Biochemist: The target is a STAS domain-containing protein from an unclassified Rhizobium: MPSHPLILPSTLSIRHAATTREQLLATLEKHEAVEVEFPDGCDADLSLIQLIEAARRHADTHGKRLSLKTAANGRVFDVLERGGFLSDMDPAFSQFWLHRKEIQ

The starting nanobody, numbered sequentially along its chain, is: QVKLQQSGGGLVQPGGSLRLSCAASESVSRSSLLGWYRQAPGNQRELVATISYRGAAYYADSVKGRFTISRDNAKNTVYLQMNNLEPGDTAVYYCNLFELEERAPPQDYWGQGTQVTVSS

Modelled complex:
């Protein structure tokens, strides 16, 4: 099944978290599979990571799929690194955020 | 293409120490993970440790407290200090570079492997 693309705005910090949350949930309500894209140069902080993690769990509970168009890079990767997420490399987390497949 | 050149390894008695090094042929991006994997005969390759550009380190449970990963970004080099080695640490150790790209899939690069043997 093809994923429905969701291109988020560049304003993804805590100030916009309610809007980002609403956009994610509304899209997941309407589609079985959603592919999120973070625009280049987006204004991301820790709240974005937490929102996406919550949306991922919400999708799982409702039998839906959430994915990222590209592996986390730029600002989003920087937030993962500074937020301490890279020191706890759960395979599901690593596959979702980094598109890192298990070896062999 | 990035090339990873490994050095170190060898034969050591239980309780001993070894230090592995791995140098990349080119500058490594800030959105990268350097790391070490190992493979014993008959087993799948397993993650040992990773380290981000800013030094965020992850360790497999089996090596926590005994192994330390570090990197020198000026030399594009990652190190694995292995202390209190046990026979179960015997394996071929592979250096890994995982680079995240803005508009392409992430890239994995692997070193040639180096044998570590822990035996009396």
């Amino acid at each position: 099944m093809p994923s429905h693309p969701l291109i988020l705005p560049s304003t993804l910090s805590i100030r916009h978290a309610a809007t980002t949350r609403e956009q994610l949930l509304a899209t997941l309500e309407k589609h079985e599979a959603v592919e999120v894209e973070f625009p280049d140069g987006c204004d991301a902080d820790l709240s974005l990571i937490q929102l996406i993690e919550a949306a991922r769990r919400h999708a799982d509970t409702h039998g839906k799929r959430l994915s990222l168009k590209t592996a986390a890079n730029g600002r989003v990767f920087d937030v993962l690194e500074r937020g301490g997420f890279l020191s706890d490399m759960d395979p599901a987390f690593s596959q979702f955020w980094l598109h890192r497949k298990e070896i062999q | 293409q990035v090339k990873l050149q490994q050095s170190g390894g060898g034969l050591v008695q239980p309780g001993g120490s070894l230090r592995l090094s791995c140098a990349a042929s080119e500058s490594v991006s800030r959105s990268s993970l350097l790391g070490w994997y190992r493979q014993a005969p008959g087993n799948q390759r397993e993650l040992v440790a990773t380290i981000s550009y800013r030094g965020a380190a992850y360790y497999a449970d089996s090596v926590k407290g005994r192994f330390t990963i570090s990197r020198d970004n000026a030399k594009n080099t990652v190190y694995l200090q292995m202390n209190n080695l046990e026979p179960g640490d015997t394996a071929v150790y592979y250096c890994n570079l995982f680079e995240l790209e803005e508009r392409a899939p992430p890239q994995d690069y692997w070193g040639q492997g180096t044998q570590v043997t822990v035996s009396s």

Structural biologist: Every structure and every effect on binding described here comes from computation, not experiment.

Biochemist: The first variant carries p.Ala57Asn and p.Phe98Tyr. In CDR2, Ala57's backbone hydrogen-bonds to target Ser87; in CDR3, Phe98 rests against target Leu98 and Arg100. What is the impact on binding strength?

Structural biologist: Predicted binding strength increases, and this becomes the running best. Tyr98 keeps that packing and adds hydrogen bonds to the backbone of target Leu98 and His99, while Asn57 only grazes target Leu86 and Ser87. The new hydroxyl is the likelier contributor, though the replacements come together.

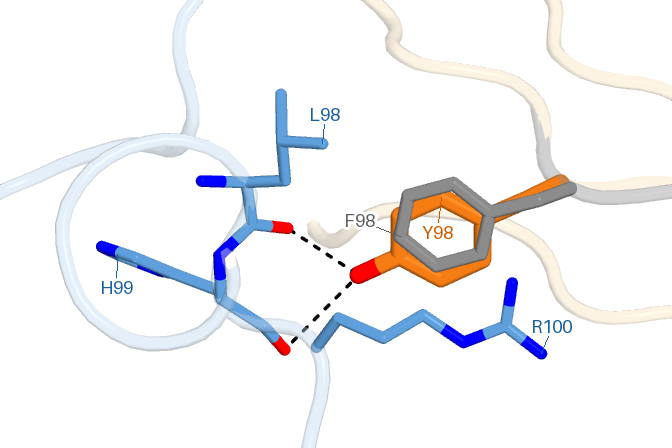
The p.Phe98Tyr site, with the old side chain gray, the new one orange, and target Leu98, His99 and Arg100 blue. These views use one predicted model apiece and draw its polar contacts as dashes; the text follows the consensus of the predictions, so the two can differ.

Biochemist: Leu33 in CDR1 brushes target Leu86, Met89 and Leu98, and Asn57 has those light contacts. True or false: p.Leu33Ile with p.Asn57Ala makes a weaker binder.

Structural biologist: False; predicted binding barely shifts, so neither is kept. Ile33 leans on target Phe77, and Ala57 grazes target Ser87. The two effects could be small or could cancel.

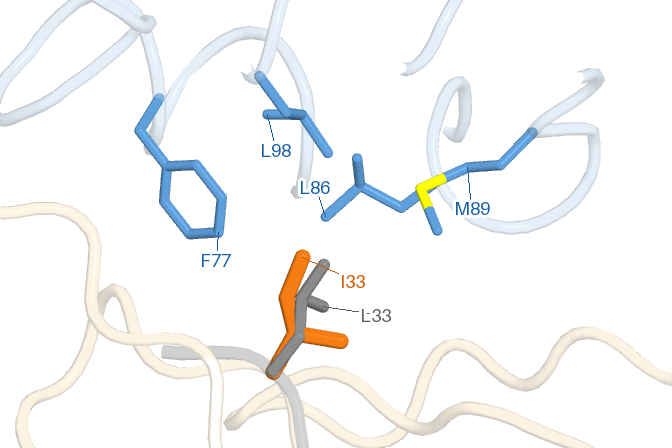
The p.Leu33Ile site with target Phe77, Leu86, Met89 and Leu98.

Biochemist: Ser32 in CDR1 skims target Phe77. Arg54 in CDR2 meets target Glu81 through packing and a backbone hydrogen bond, near target Arg82. Which direction does binding move with p.Ser32Trp and p.Arg54Gln?

Structural biologist: Sharply downward in the prediction, so both are dropped. Trp32 finds no stable contact, while Gln54 keeps both interactions with target Glu81. Lost positive charge beside that glutamate, or tryptophan's bulk, may be responsible.

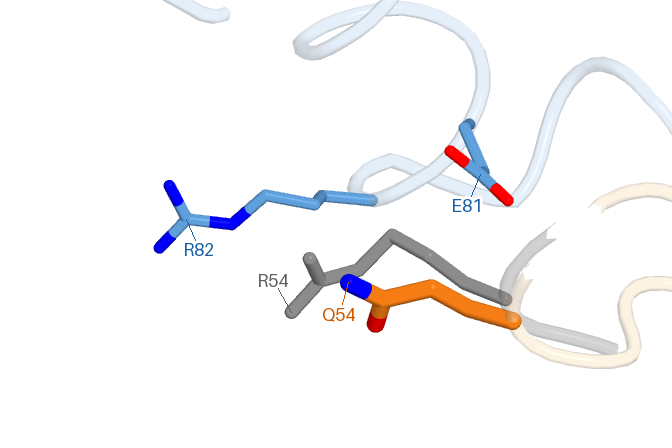
The p.Arg54Gln site with target Glu81 and Arg82.

Biochemist: Arg30 in CDR1 lightly touches target Phe77 and Glu81. After p.Arg30Tyr, does the binder attach better than before?

Structural biologist: No, it is predicted to attach about as before, and the running best stands. Tyr30 only brushes target Phe77, suggesting a peripheral position.

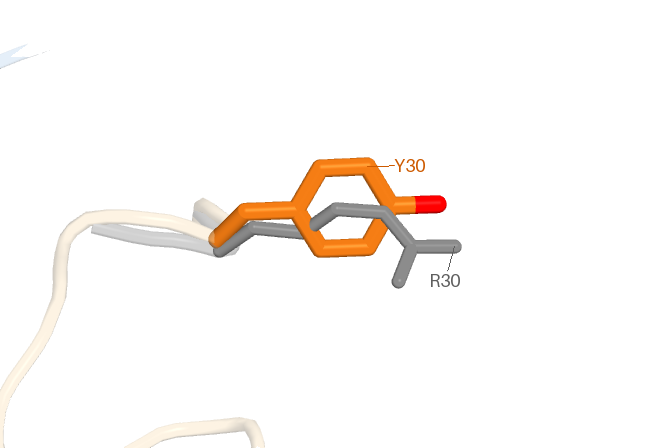
The p.Arg30Tyr site, with no target residue near enough to draw.

Biochemist: Tyr58 in CDR2 lies against target Ser87 and Met89, and Glu101 in CDR3 grazes target Asn73. Do p.Tyr58Trp and p.Glu101Leu reduce affinity?

Structural biologist: No, they raise predicted affinity, and both enter the running best. Trp58 covers target Ser87, Asp88 and Met89 and hydrogen-bonds to that methionine's backbone. Leu101 still only grazes target Asn73. The broader indole plausibly suits this stretch, though removing the binder's negative charge could also matter.

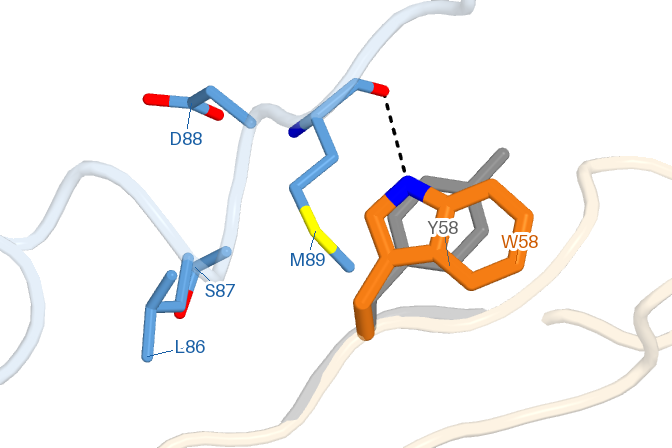
The p.Tyr58Trp site with target Leu86, Ser87, Asp88 and Met89.

Biochemist: Thr50 in CDR2 contacts target Met89, and Leu100 in CDR3 nestles among target Ala72, Asn73, Phe77 and Leu98. How do p.Thr50Val and p.Leu100Tyr affect binding strength?

Structural biologist: Computed binding strength decreases greatly, and neither stays. Val50 scarcely reaches target Met89, and Tyr100 trades target Ala72 for Ala71. Binder Tyr53 gains a backbone hydrogen bond to target Glu81, but binder Asn57 and Trp58 lose contacts with target Ser87, and framework Tyr37 stops packing against target Arg100. The larger ring may unseat the binder, though the valine could share the blame.

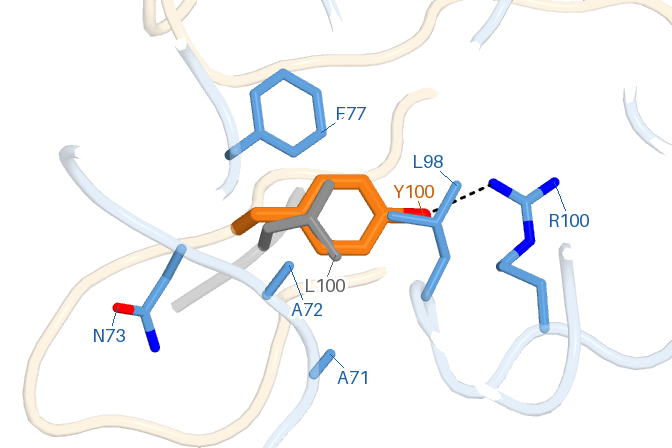
The p.Leu100Tyr site with target Ala71, Ala72, Asn73, Phe77, Leu98 and Arg100.

Biochemist: Ser31 in CDR1 sits against target Phe77, and Asn96 in CDR3 hydrogen-bonds to target Arg100. True or false: p.Ser31Phe with p.Asn96Asp weakens binding.

Structural biologist: True, modelled binding becomes much weaker, so both are discarded. Asp96 forms a salt bridge with target Arg100, but Phe31 has no lasting contact. Binder Ser32 picks up packing against target Phe77 as binder Leu33 loses it, and binder Tyr98 and Leu100 stop packing against target Leu98. The lost packing seems to outweigh the new charge pair.

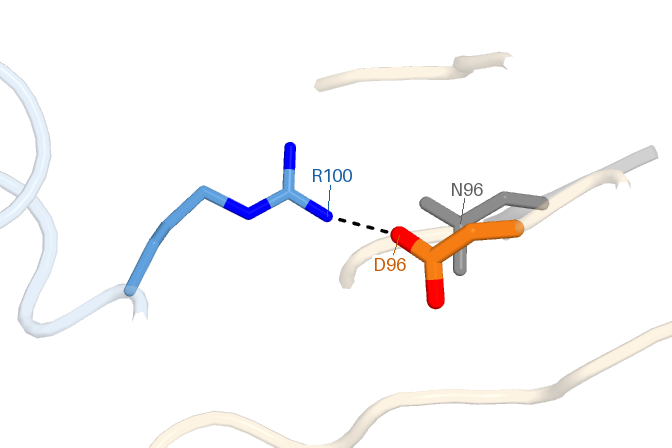
The p.Asn96Asp site with target Arg100.

Biochemist: Ser52 in CDR2 touches and hydrogen-bonds to target Glu81, while binder Tyr98 bonds to the backbone of target Leu98 and His99. Which way does binding move with p.Ser52Glu and p.Tyr98Phe?

Structural biologist: Steeply downward, by prediction, and the running best is unchanged. No reliable binding pose emerges, so the new contacts are unknown. Chemically, Glu52 could repel target Glu81, and Phe98 lacks the hydrogen-bonding hydroxyl.

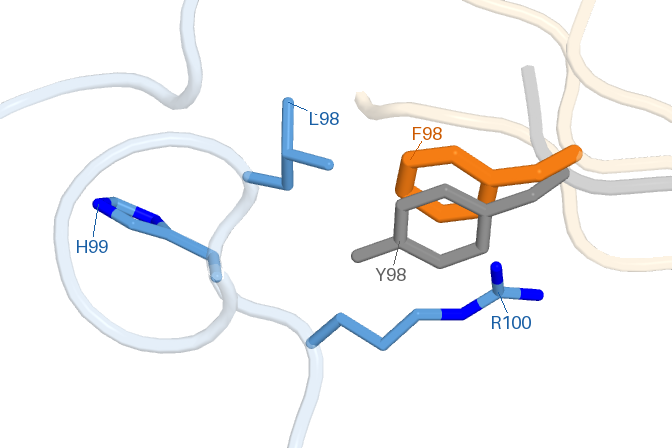
The p.Tyr98Phe site, laid onto the earlier design's pose, with target Leu98, His99 and Arg100.

Biochemist: In the running best, Arg54 forms salt bridges with target Asp78 and Glu81, and Glu102 in CDR3 lies against the like-charged target Asp40. Does the binder attach better after p.Arg54Pro and p.Glu102Thr?

Structural biologist: No, it is predicted to attach far less well, and neither is retained. Pro54 merely rests against target Glu81, and Thr102 skims target Asp40 and Asn73. The pose shifts, costing binder Trp58 its hydrogen bond and binder Tyr37 its packing against target Arg100. Lost salt bridges and proline's backbone constraint probably outweigh any relief of repulsion.

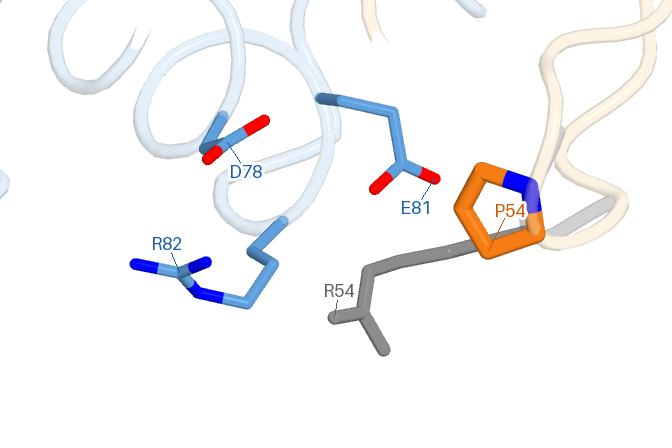
The p.Arg54Pro site with target Asp78, Glu81 and Arg82.

Biochemist: Binder Asn57 now makes a backbone hydrogen bond to target Ser87. Does p.Asn57Ala alone reduce affinity?

Structural biologist: No, computed affinity rises, making this the running best. Ala57 makes the same bond, so the contacts don't explain the gain. Since undoing the asparagine helps here, Tyr98 looks more likely to account for the first variant's improvement.

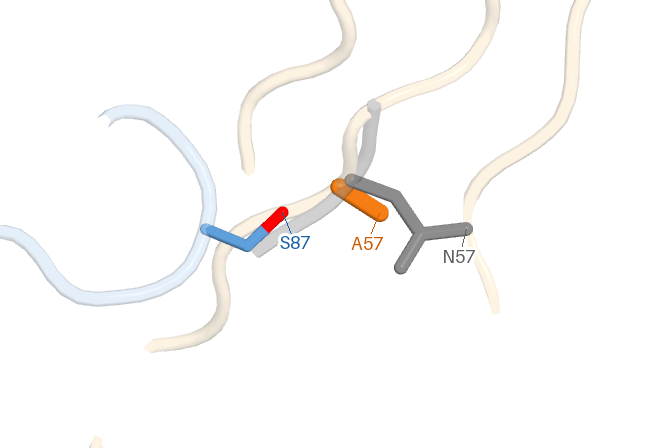
The p.Asn57Ala site with target Ser87.

Biochemist: Binder Tyr98 engages target Leu98, His99 and Arg100, and Arg103 in CDR3 forms a salt bridge with target Asp40. Identify the impact of p.Tyr98Leu and p.Arg103Pro.

Structural biologist: Predicted binding strength falls heavily, so both are left behind. Binder Leu98 retains only the packing against target Arg100, and Pro103 just brushes target Asp40 and Asn73. CDR3 gains hydrogen bonds to the backbone of target Gly41 and Gly74 but loses further packing against target Leu98 and His99. Losing either the tyrosine's bonds or the salt bridge could explain the fall.

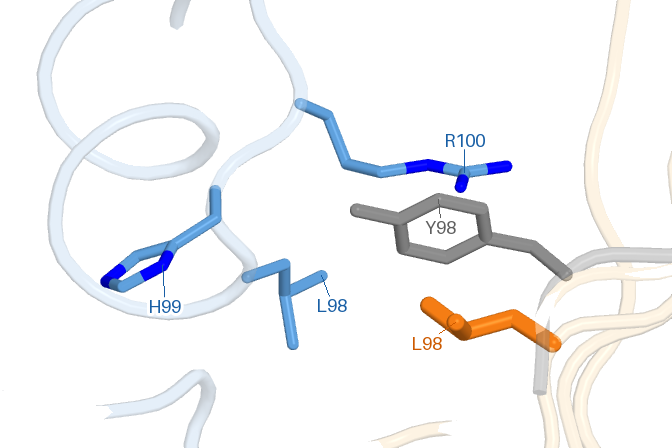
The p.Tyr98Leu site with target Leu98, His99 and Arg100.

Biochemist: Binder Ser52 and Asn96 hydrogen-bond to target Glu81 and Arg100, respectively. True or false: p.Ser52Glu with p.Asn96Gln makes a weaker binder.

Structural biologist: True, it is predicted to be far weaker, and neither carries forward. Again the binder cannot be placed with confidence. Both variants containing Glu52 behave this way, which suggests a conflict with target Glu81, although neither isolates that replacement.

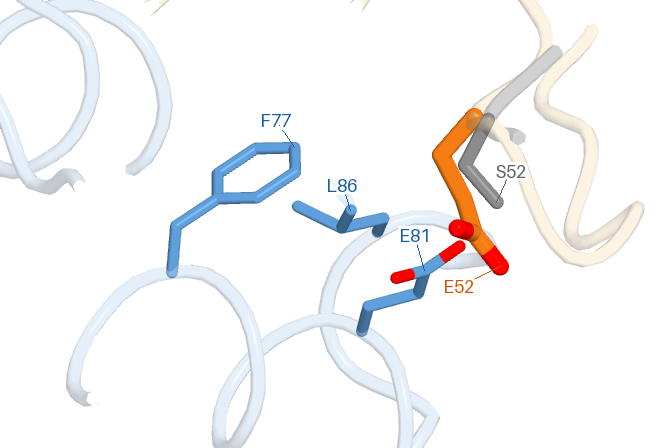
The p.Ser52Glu site, laid onto the earlier design's pose, with target Phe77, Glu81 and Leu86.

Biochemist: Binder Ser32 grazes target Phe77, and binder Ala57 has its backbone bond to target Ser87. Where does binding move with p.Ser32Ala and p.Ala57Thr?

Structural biologist: Nowhere; the prediction stays flat and the running best remains. Ala32 and Thr57 reproduce the old contacts, presumably because neither a glancing touch nor a backbone bond needs that particular small side chain.

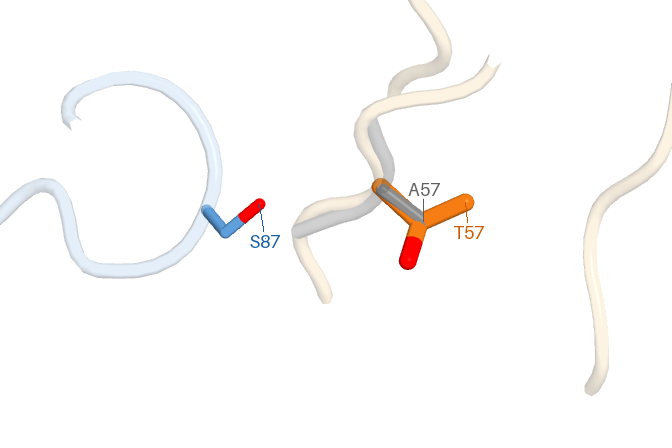
The p.Ala57Thr site with target Ser87.

Biochemist: Binder Tyr98 bonds to the backbone of target Leu98 and His99, and binder Glu102 adjoins target Asp40. Is attachment better after p.Tyr98His and p.Glu102Ala?

Structural biologist: No, modelled attachment is about as before, so neither is adopted. His98 keeps the bond to target Leu98 and packing against target Arg100, while Ala102 skims target Asp40, Thr70 and Asn73. A polar ring may partly stand in for tyrosine, with reduced repulsion perhaps covering the difference.

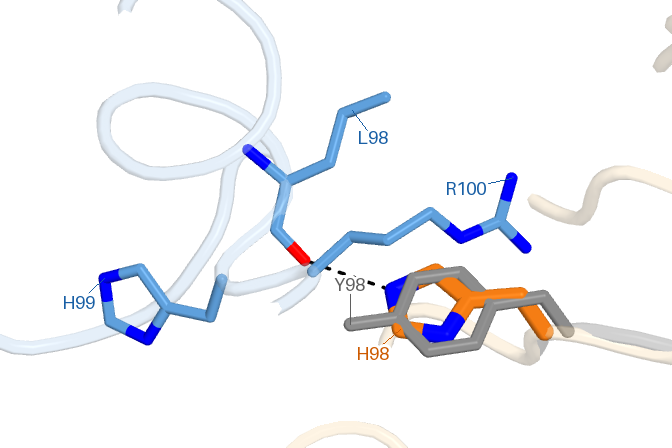
The p.Tyr98His site with target Leu98, His99 and Arg100.

Biochemist: Gly55 in CDR2 only just reaches target Glu81. Does p.Gly55Glu reduce affinity?

Structural biologist: No, it leaves predicted affinity about as it is, and glycine stays. Glu55 makes no persistent target contact, so its charge probably sits clear of the interface.

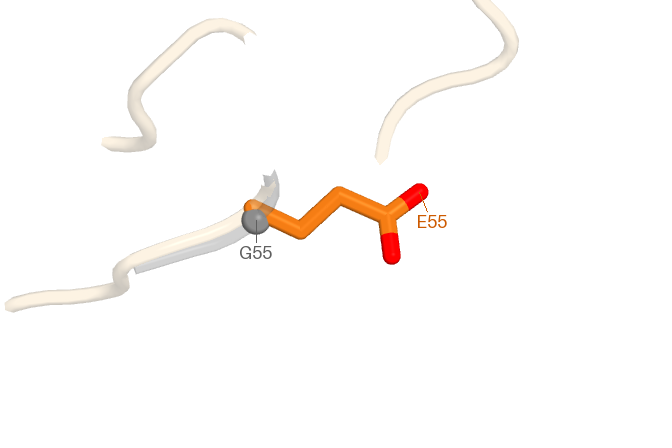
The p.Gly55Glu site, with no target residue near enough to draw.

Biochemist: Binder Leu33 now rests on target Phe77, which binder Leu100 also contacts, along with target Ala72, Asn73 and Leu98. What do p.Leu33Met and p.Leu100Trp do to binding strength?

Structural biologist: Predicted binding strength decreases sharply, and both are rejected. Met33 leaves target Phe77 for faint contacts with target Leu86, Met89 and Arg100. Trp100 exchanges target Ala72 for Ala71 and hydrogen-bonds to the backbone of target Leu98. Binder Trp58 and Pro106 lose packing against target Met89 and His99, respectively. As with Tyr100, a large ring may disturb the wider fit, though both rings come with another replacement.

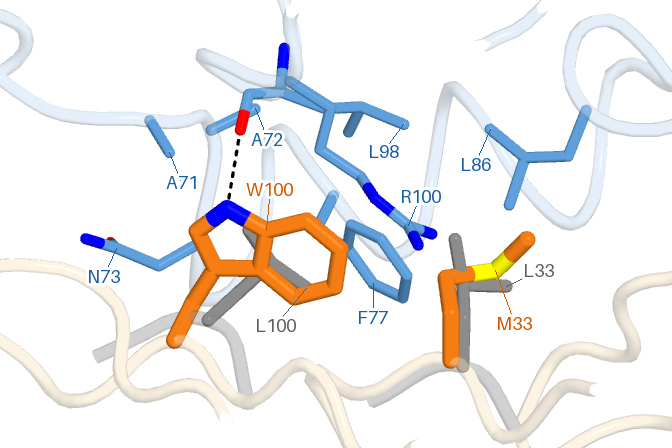
The p.Leu100Trp and p.Leu33Met sites with target Ala71, Ala72, Asn73, Phe77, Leu86, Leu98 and Arg100.

Biochemist: Which design is best overall?

Structural biologist: The one carrying p.Tyr58Trp, p.Phe98Tyr and p.Glu101Leu, with Ala57 restored. Its interface is confidently modelled, and it is predicted to bind far better than the start: QVKLQQSGGGLVQPGGSLRLSCAASESVSRSSLLGWYRQAPGNQRELVATISYRGAAWYADSVKGRFTISRDNAKNTVYLQMNNLEPGDTAVYYCNLYELLERAPPQDYWGQGTQVTVSS

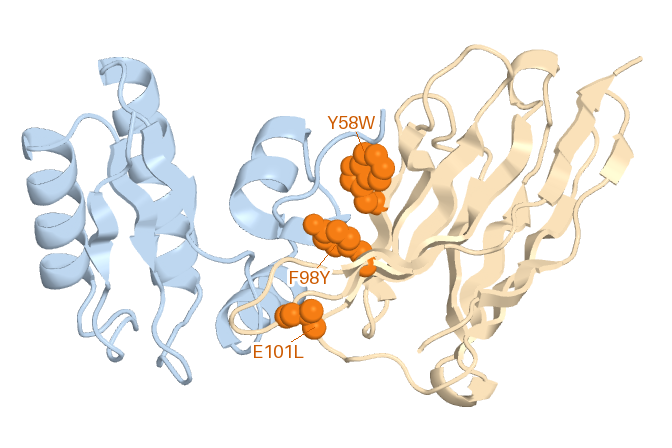
The whole final complex, with the target pale blue, the binder pale orange and side chains that differ from the start as orange spheres.

Biochemist: What does this target want from a binder?

Structural biologist: The predictions favor rings that both pack and hydrogen-bond to the target's backbone: binder Trp58 along target Ser87 to Met89, and binder Tyr98, or possibly histidine, along target Leu98 to Arg100. They favor a small polar Ser52 and a positive Arg54 facing the acidic target helix around Glu81, and aliphatic Leu33 and Leu100 against target Phe77. The best design also keeps Tyr37 and Asn96 bonded to target Arg100, and Arg103 paired with target Asp40.

Binder positions 30 and 55 look tolerant, and alanine suffices at 57. The predictions argue against glutamate at 52, large aromatics at 31, 32 or 100, leucine at 98, and giving up the arginines at 54 or 103, although each of those warnings rests on paired replacements.